The starting design is a 78-residue minibinder with three helices and a short C-terminal tail, modelled against a GNAT family N-acetyltransferase from Pseudomonas. All structures and binding effects described here come from computation, and none is an experimental finding.

Target sequence: MRLYTPDTNDYPEMSEVWERSVRATHDFLPDAYIIRLKGLLTQYLDSVTLFCTRDEQLKITGFAGVNKNRLDILFIDPNHRGKKLGTQLLTHAIEHFDIRELDVNEQNTQALGFYLRHGFEVFSRSEVDGLGQPYPMLRMRLPRRN

Starting design: MRRRRREEEARRLFREIFRVIAELRATPPGSEEYREKKRELERLFRREEEMEERGDVVDEEVKDFMSDFLTHLLYLQI

The predicted pose of the binder on its target:
């Protein structure tokens, strides 16, 4: 298993992976809004430490972004789901970047289950997300190894 | 003064958009309720576009809304 460090030349490809993921789960979003969100995503990518998976043709299949001890981003190309890419990215984040915390939307039960299986536990709940919107958020942490 | 009223109106619209999106995510696709909520969301997006065209929202408010929206979409997509 091999992970890669993307650079700014990879951002357009990463944005396409993000777009496919969003369109697969949010078919009600207008194209104009997705385009605007892609612009914001590329700016945000500069603020985190990135790593990615690639297929045999070196195309990006998933990526993650970390900030200090937090996992901020984890996206898998929907065409490559079921290949344990999420596990590969999360394990790398824990082992090489010492990530210990993340937030997950309470309604995202699939992601919640994924993080629980990897040893994270819920330690806090907010009725609102970090921007004050009424989307309950679960704060999760990886217990210290002793 | 007028700026405060326009900002409040824009924030109400953005909260409604997020609410309908959250409801759509919890509604079975293909149901009549889903179709109704999609039409409501389309109306809300049109109102937002009209506010931008009239100059009733400023670029900072739009960026804040889009940033909130992006944050809502950042969580794991597996």
């Amino acid at each position: 298993m091999r992970l890669y460090t993307p650079d700014t030349n990879d951002y357009p490809e990463m944005s396409e992976v993000w777009e496919r993921s969003v369109r697969a789960t949010h078919d009600f979003l207008p194209d104009a809004y997705i385009i605007r969100l892609k612009g914001l995503l590329t700016q945000y990518l500069d603020s985190v430490t990135l790593f990615c998976t690639r297929d045999e043709q070196l195309k990006i299949t998933g990526f993650a972004g970390v900030n200090k001890n937090r996992l901020d981003i984890l996206f898998i190309d929907p065409n490559h789901r079921g290949k344990k890419l999420g596990t590969q990215l999360l394990t790398h984040a824990i082992e090489h970047f010492d990530i210990r915390e993340l937030d997950v939307n309470e309604q995202n039960t699939q992601a919640l289950g994924f993080y629980l299986r990897h040893g994270f536990e819920v330690f806090s709940r907010s009725e609102v997300d970090g921007l004050g919107q009424p989307y309950p958020m679960l704060r999760m942490r990886l217990p210290r190894r002793n | 003064m007028r700026r405060r009223r326009r900002e409040e109106e824009a924030r109400r619209l953005f909260r409604e958009i997020f609410r309908v999106i959250a409801e759509l995510r919890a509604t079975p696709p293909g149901s009549e309720e889903y179709r109704e909520k999609k039409r409501e969301l389309e109306r809300l997006f049109r109102r937002e576009e009209e506010m931008e065209e009239r100059g009733d929202v400023v670029d900072e408010e739009v960026k804040d809304f889009m940033s909130d929206f992006l944050t809502h979409l950042l969580y794991l997509q597996i």

Binder helices 1 and 2 rest on the target's His26–Pro30 loop, with helix 1 also reaching target Tyr135 and helix 2 reaching target Tyr33 and Arg36. Helix 3 runs along the target's Leu37, Leu40 and Leu41 toward the strands bearing Phe75 and Asp103, and the tail ends beside target Phe114. Mutations are always in the binder. Each design is compared with the baseline, the best sequence so far.

The first design is Phe65→Leu/Leu74→Trp, both in helix 3. Phe65 lies against target Tyr33, and the binder's Leu74 against target Tyr44 and Phe75. This sequence is predicted to bind more loosely. It yields no reliable pose. Losing an aromatic partner for Tyr33 or crowding the site with tryptophan could each be responsible.

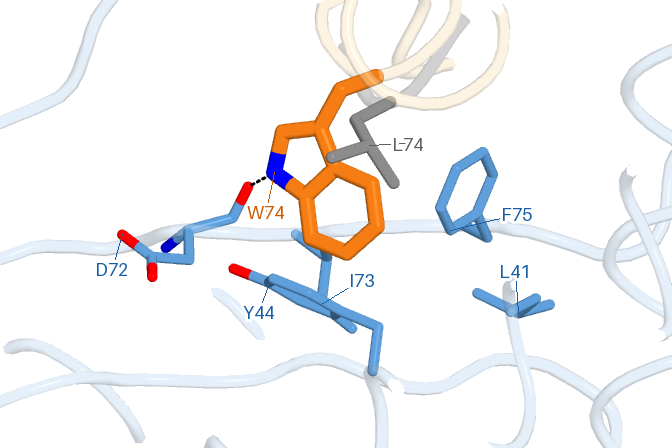
Leu74→Trp near target Leu41, Tyr44 and Phe75, with the old side chain gray, the new one orange and target residues blue. Each close-up shows one of several predicted models, with close polar atoms joined by dashes; the text counts only contacts that most of the models share.

Ile78→Gln changes the terminal residue, which touches target Phe114 and makes a backbone hydrogen bond to Gln110. With this mutation, the baseline remains by far the better predicted binder. The model cannot place the variant confidently; a polar amide is probably a poor substitute for isoleucine against an aromatic ring.

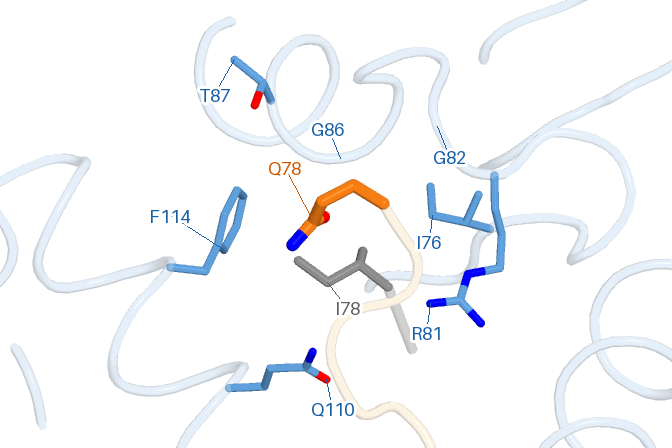
Ile78→Gln with target Arg81, Gln110 and Phe114.

Tyr75→Lys replaces a helix 3 ring that contacts target Asp103, Val104 and Met137. The mutation is classed as affinity-enhancing in the prediction and enters the baseline. The lysine only grazes target Asp72 and Asp103, but its positive charge plausibly suits this acidic patch. Elsewhere, binder Lys38 gains a salt bridge to target Asp27.

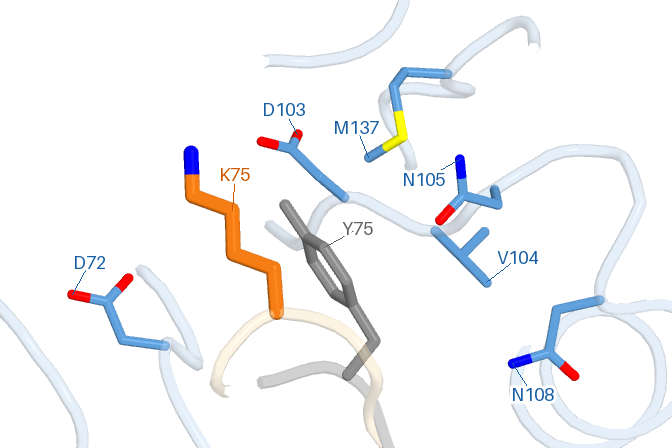
Tyr75→Lys with target Asp72, Asp103, Val104 and Met137.

Met66→Pro alters a helix 3 residue lying across target Tyr33, Arg36 and Leu37. Computationally, this design compares very unfavorably with the baseline. No dependable pose emerges. Proline lacks both methionine's reach and the backbone NH a helix needs, so it probably distorts helix 3 while removing contacts.

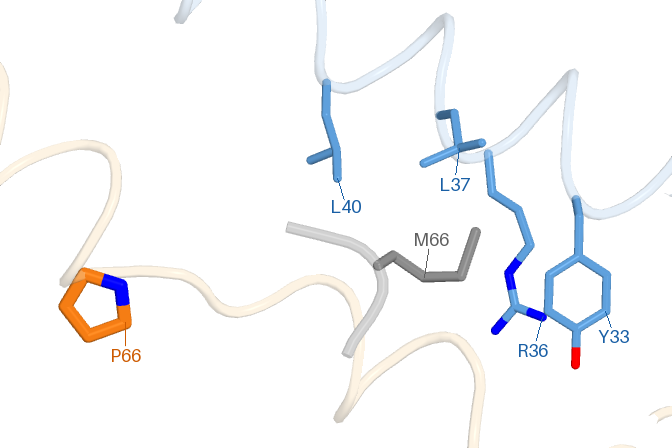
Met66→Pro, laid onto the earlier design's pose, with target Tyr33, Arg36, Leu37 and Leu40.

In Ala22→Phe/Glu23→Ile/Gln77→Ile, the two helix 1 residues start beside target Tyr135, Glu23 only marginally. Gln77, in the tail, now touches target Leu74 and hydrogen-bonds to Tyr115. Essentially no effect on affinity is expected, and the baseline stays. Phe22 meets target Gln107, Ile23 has no stable partner, and Ile77 sits among target Leu74, Ala111 and Phe114. New nonpolar contacts may be offset by losses, including the Lys38 salt bridge.

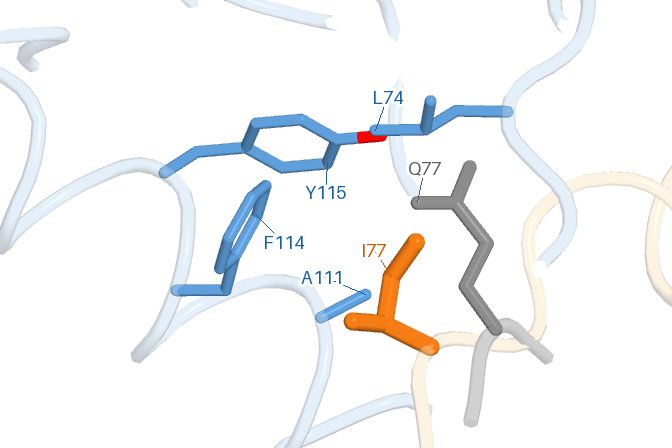
Gln77→Ile, with the old binder laid onto the new pose, beside target Leu74, Ala111, Phe114 and Tyr115.

Arg15→Pro/Leu41→Ile changes a helix 1 residue that brushes target Gln133 and a helix 2 residue resting on target Phe28. The resulting sequence binds more loosely in the model. Pro15 contacts target Gln133 and Pro134, and Ile41 still reaches Phe28, so the contacts do not explain the drop. Proline, and to a lesser degree β-branched isoleucine, may weaken the helices.

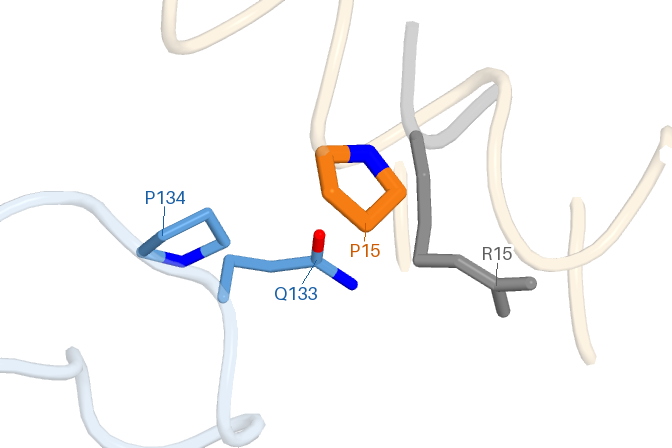
Arg15→Pro with target Gln133 and Pro134.

Phe69→Leu/Gln77→Leu pairs a helix 3 residue touching target Leu29 and Leu37 with the tail glutamine beside target Leu74 and Tyr115. This design is predicted to outperform the baseline, and both mutations are carried forward. Leu69 keeps the Leu37 contact, Leu77 lies against target Leu74, and helix 2 engages target Tyr33 more extensively. The smaller residue at 69 may let the binder settle differently, or leucine may suit the tail's nonpolar surroundings; the two effects cannot be separated.

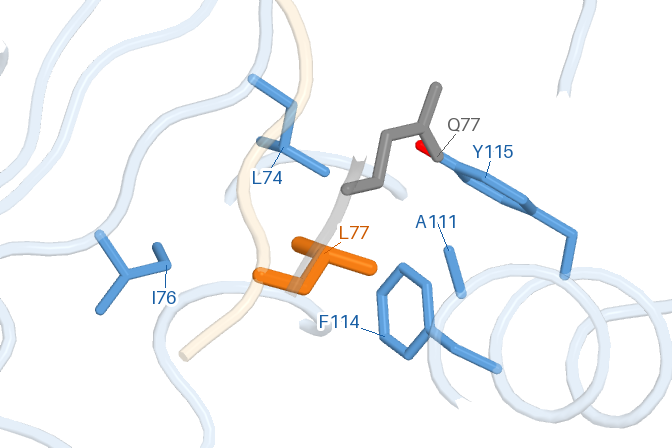
Gln77→Leu, with the old binder laid onto the new pose, beside target Leu74, Ile76, Phe114 and Tyr115.

Asp68→Ala removes a helix 3 carboxylate next to target Leu131. The prediction classes it as affinity-neutral, and it is not kept. Alanine still touches Leu131 and also meets target Gln133, suggesting that the charge contributes little here.

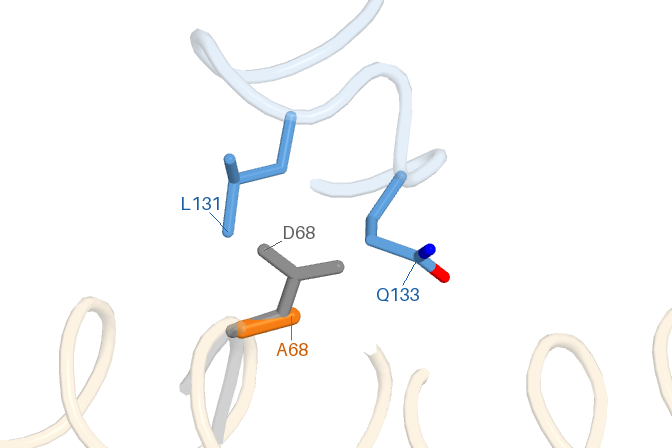
Asp68→Ala with target Leu131 and Gln133.

Glu23→Val changes a helix 1 residue with no lasting target contact. Computationally, it binds comparably to the baseline, which is retained. Valine finds no partner either, consistent with a position at the margin of the interface.

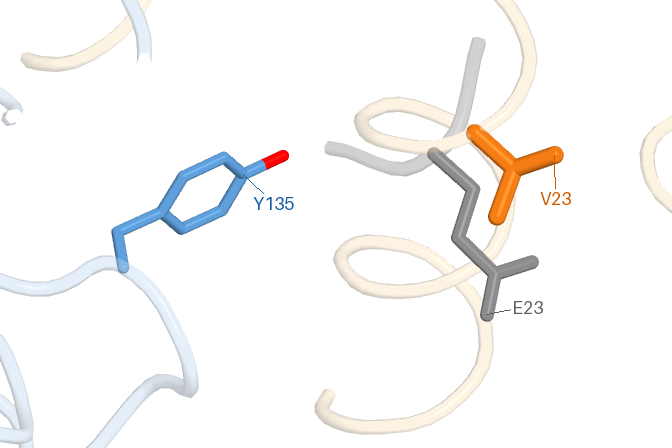
Glu23→Val near target Tyr135.

Arg25→Asp/Thr71→Phe/Leu76→Met involves two residues touching target His26, Arg25 from helix 1 and Leu76 from helix 3, along with Thr71, which has no steady partner. The predicted effect on affinity is beneficial, and all three join the baseline. Asp25 hydrogen-bonds to His26, Met76 only skims it, and Phe71 makes no consistent contact. Binder Val62 and Phe65 pick up target Arg36 and Tyr33. The hydrogen bond is a plausible contributor, but no single mutation can be credited.

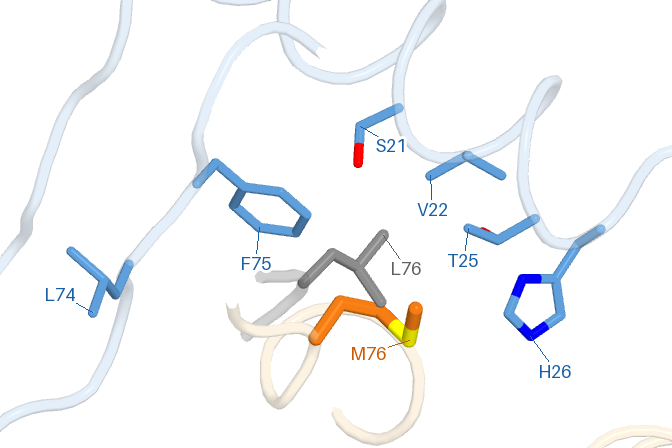
Leu76→Met with target Val22, Thr25, His26 and Phe75.

Phe71→Glu revisits that helix 3 position, where the ring has no steady hold on the target. The sequence is predicted to bind about as tightly, and Phe71 stays. Glutamate also lacks a partner. Tolerance of such different side chains suggests that the ring is not the main source of the previous gain.

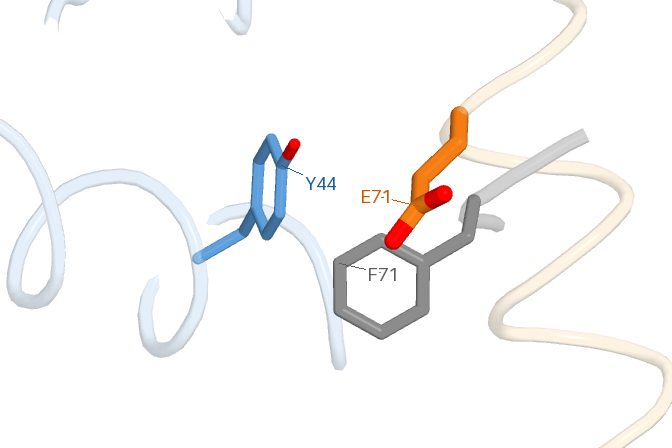
Phe71→Glu near target Tyr44.

Glu48→Arg reverses the charge of a helix 2 residue hydrogen-bonded to target Tyr33. Here the baseline is much the better binder in the model. Arginine still hydrogen-bonds to Tyr33 and also lies against it, while binder Val62 loses target Arg36. These contacts hardly account for so large a drop; repulsion from nearby Arg36 is one possibility.

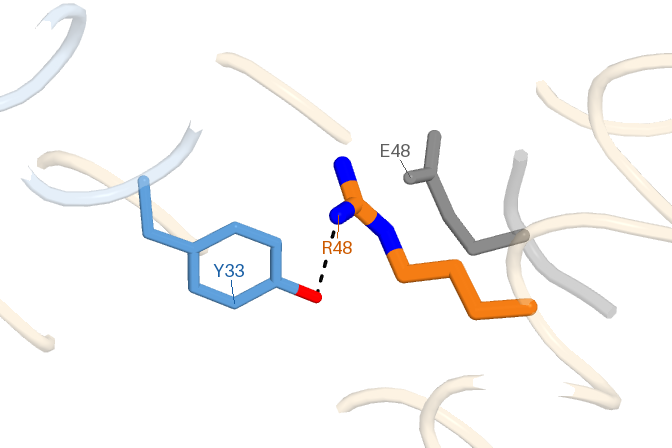
Glu48→Arg with target Tyr33.

Leu77→Met changes a tail residue that is now only lightly in contact with target Leu74. Its computed classification is affinity-neutral, so leucine remains. Methionine reaches target Ser21, Val22 and Phe75, with a backbone hydrogen bond to Ile76. The extra contacts bring no clear gain, perhaps because the flexible tail can accommodate either nonpolar side chain.

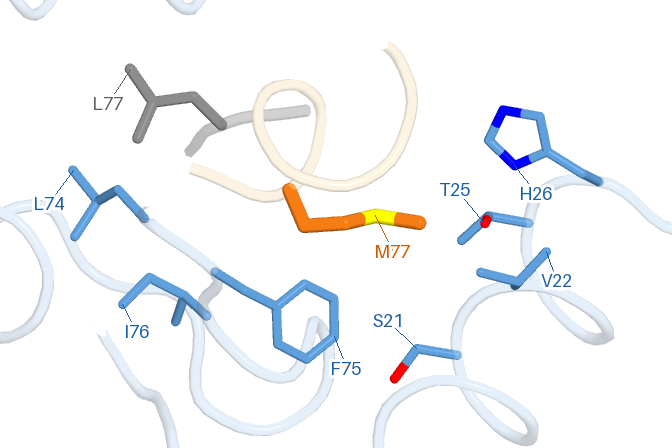
Leu77→Met with target Ser21, Val22, Phe75 and Ile76.

Asp25→Tyr replaces the helix 1 residue that hydrogen-bonds to target His26. Computationally, the variant is on a par with the baseline and is not adopted. Tyrosine keeps a hydrogen bond to His26, adds one to target Tyr135, and touches Asn105 and Gln107. Helix 3 meanwhile loses contacts with target Trp18, Tyr33 and Arg36, which may cancel the benefit. A negative charge at 25 appears not to be essential.

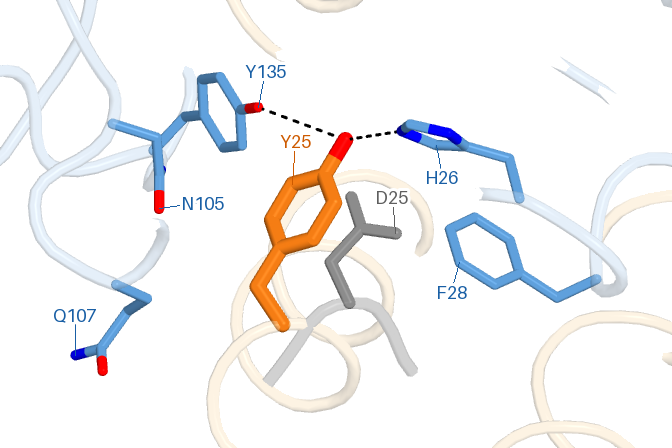
Asp25→Tyr with target His26, Asn105, Gln107 and Tyr135.

Leu70→Val shortens a helix 3 side chain nestled among target Trp18, Leu40 and Leu41. The expected effect on affinity is detrimental. Valine contacts target Leu37, Leu40 and Tyr44 but no longer reaches Trp18 or Leu41. It probably underfills this hydrophobic pocket, and it is also less favorable in a helix.

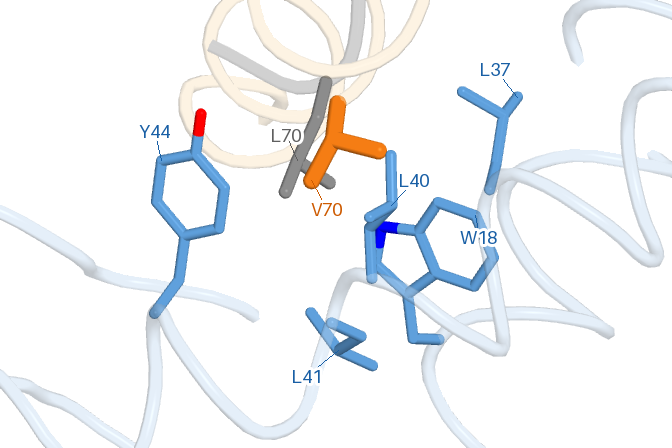
Leu70→Val with target Trp18, Leu37, Leu40, Leu41 and Tyr44.

Glu23→Asp/Asp25→Asn changes two helix 1 residues, the first without a stable contact and the second hydrogen-bonded to target His26. This sequence is predicted to bind more loosely. Asp23 remains unengaged, while Asn25 only brushes target His26, Phe28 and Gln107. Loss of the hydrogen bond, which both aspartate and tyrosine make, is a likely cause, though aspartate at 23 could also weaken the helix.

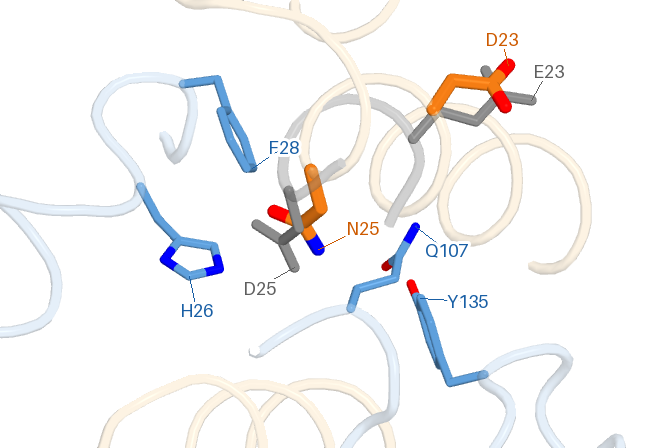
Glu23→Asp/Asp25→Asn with target His26, Phe28, Gln107 and Tyr135.

His72→Tyr changes a helix 3 residue that by now makes only a glancing contact with target Asn105. The variant is predicted to outperform the baseline and replaces it. Tyr72 lies against target Tyr135, and binder Ile78 gains a contact with target Ala111. The larger ring probably spans the gap to Tyr135 better than histidine does.

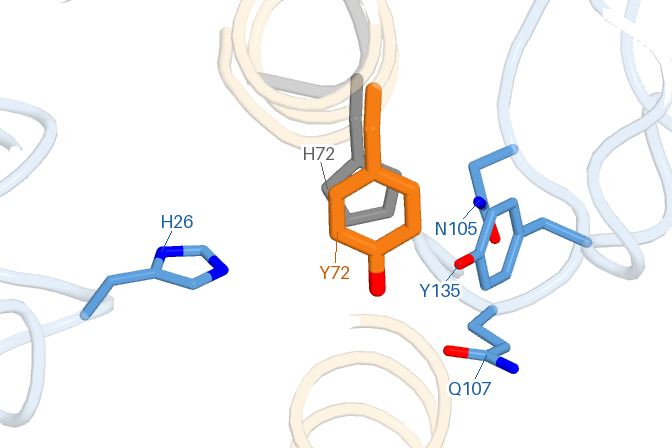
His72→Tyr with target His26, Asn105, Gln107 and Tyr135.

This is the best design overall, carrying Arg25→Asp/Phe69→Leu/Thr71→Phe/His72→Tyr/Tyr75→Lys/Leu76→Met/Gln77→Leu. It is predicted to bind far better than the starting design, with a confidently modelled interface.

Final design: MRRRRREEEARRLFREIFRVIAELDATPPGSEEYREKKRELERLFRREEEMEERGDVVDEEVKDFMSDLLFYLLKMLI

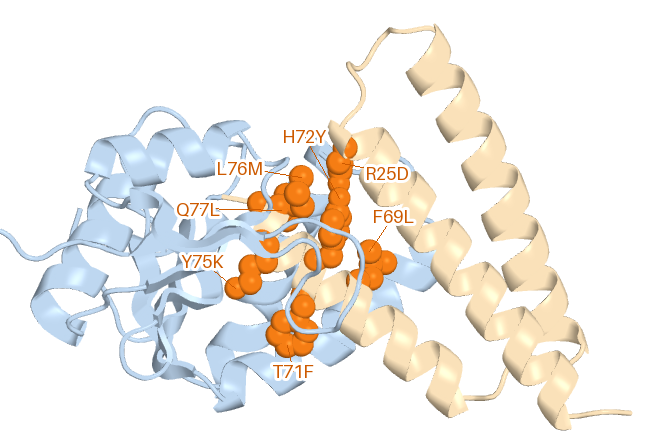
The whole final complex, with the target pale blue, the binder pale orange and side chains that differ from the start as orange spheres.

Against this target, the predictions favor an intact helix 3 with a hydrophobic face. Binder Met66 covers target Tyr33, Arg36 and Leu37, and position 70 needs the reach of leucine to meet target Trp18, Leu40 and Leu41. Further along, the preferred residues are tyrosine at 72, against target Tyr135, and lysine at 75, beside target Asp103. The tail does best with a nonpolar residue at 78 against target Phe114, while 77 accepts leucine or methionine. Leu69, Leu77 and Met76 enter only alongside other mutations, so their individual value is uncertain.

On the other helices, the predictions favor a side chain at 25 that hydrogen-bonds to target His26, and glutamate over arginine at 48, near target Tyr33 and Arg36. Binder Ile21, Leu24 and Leu41 cover target Phe28 in both the starting and final models. Positions 23, 68 and 71 tolerate the single substitutions tried. The changes to avoid are proline within a helix, a shorter side chain at 70, a polar residue at 78, a positive charge at 48, and the Phe65→Leu/Leu74→Trp combination. Extra contacts alone do not guarantee a predicted gain, particularly when others are lost elsewhere.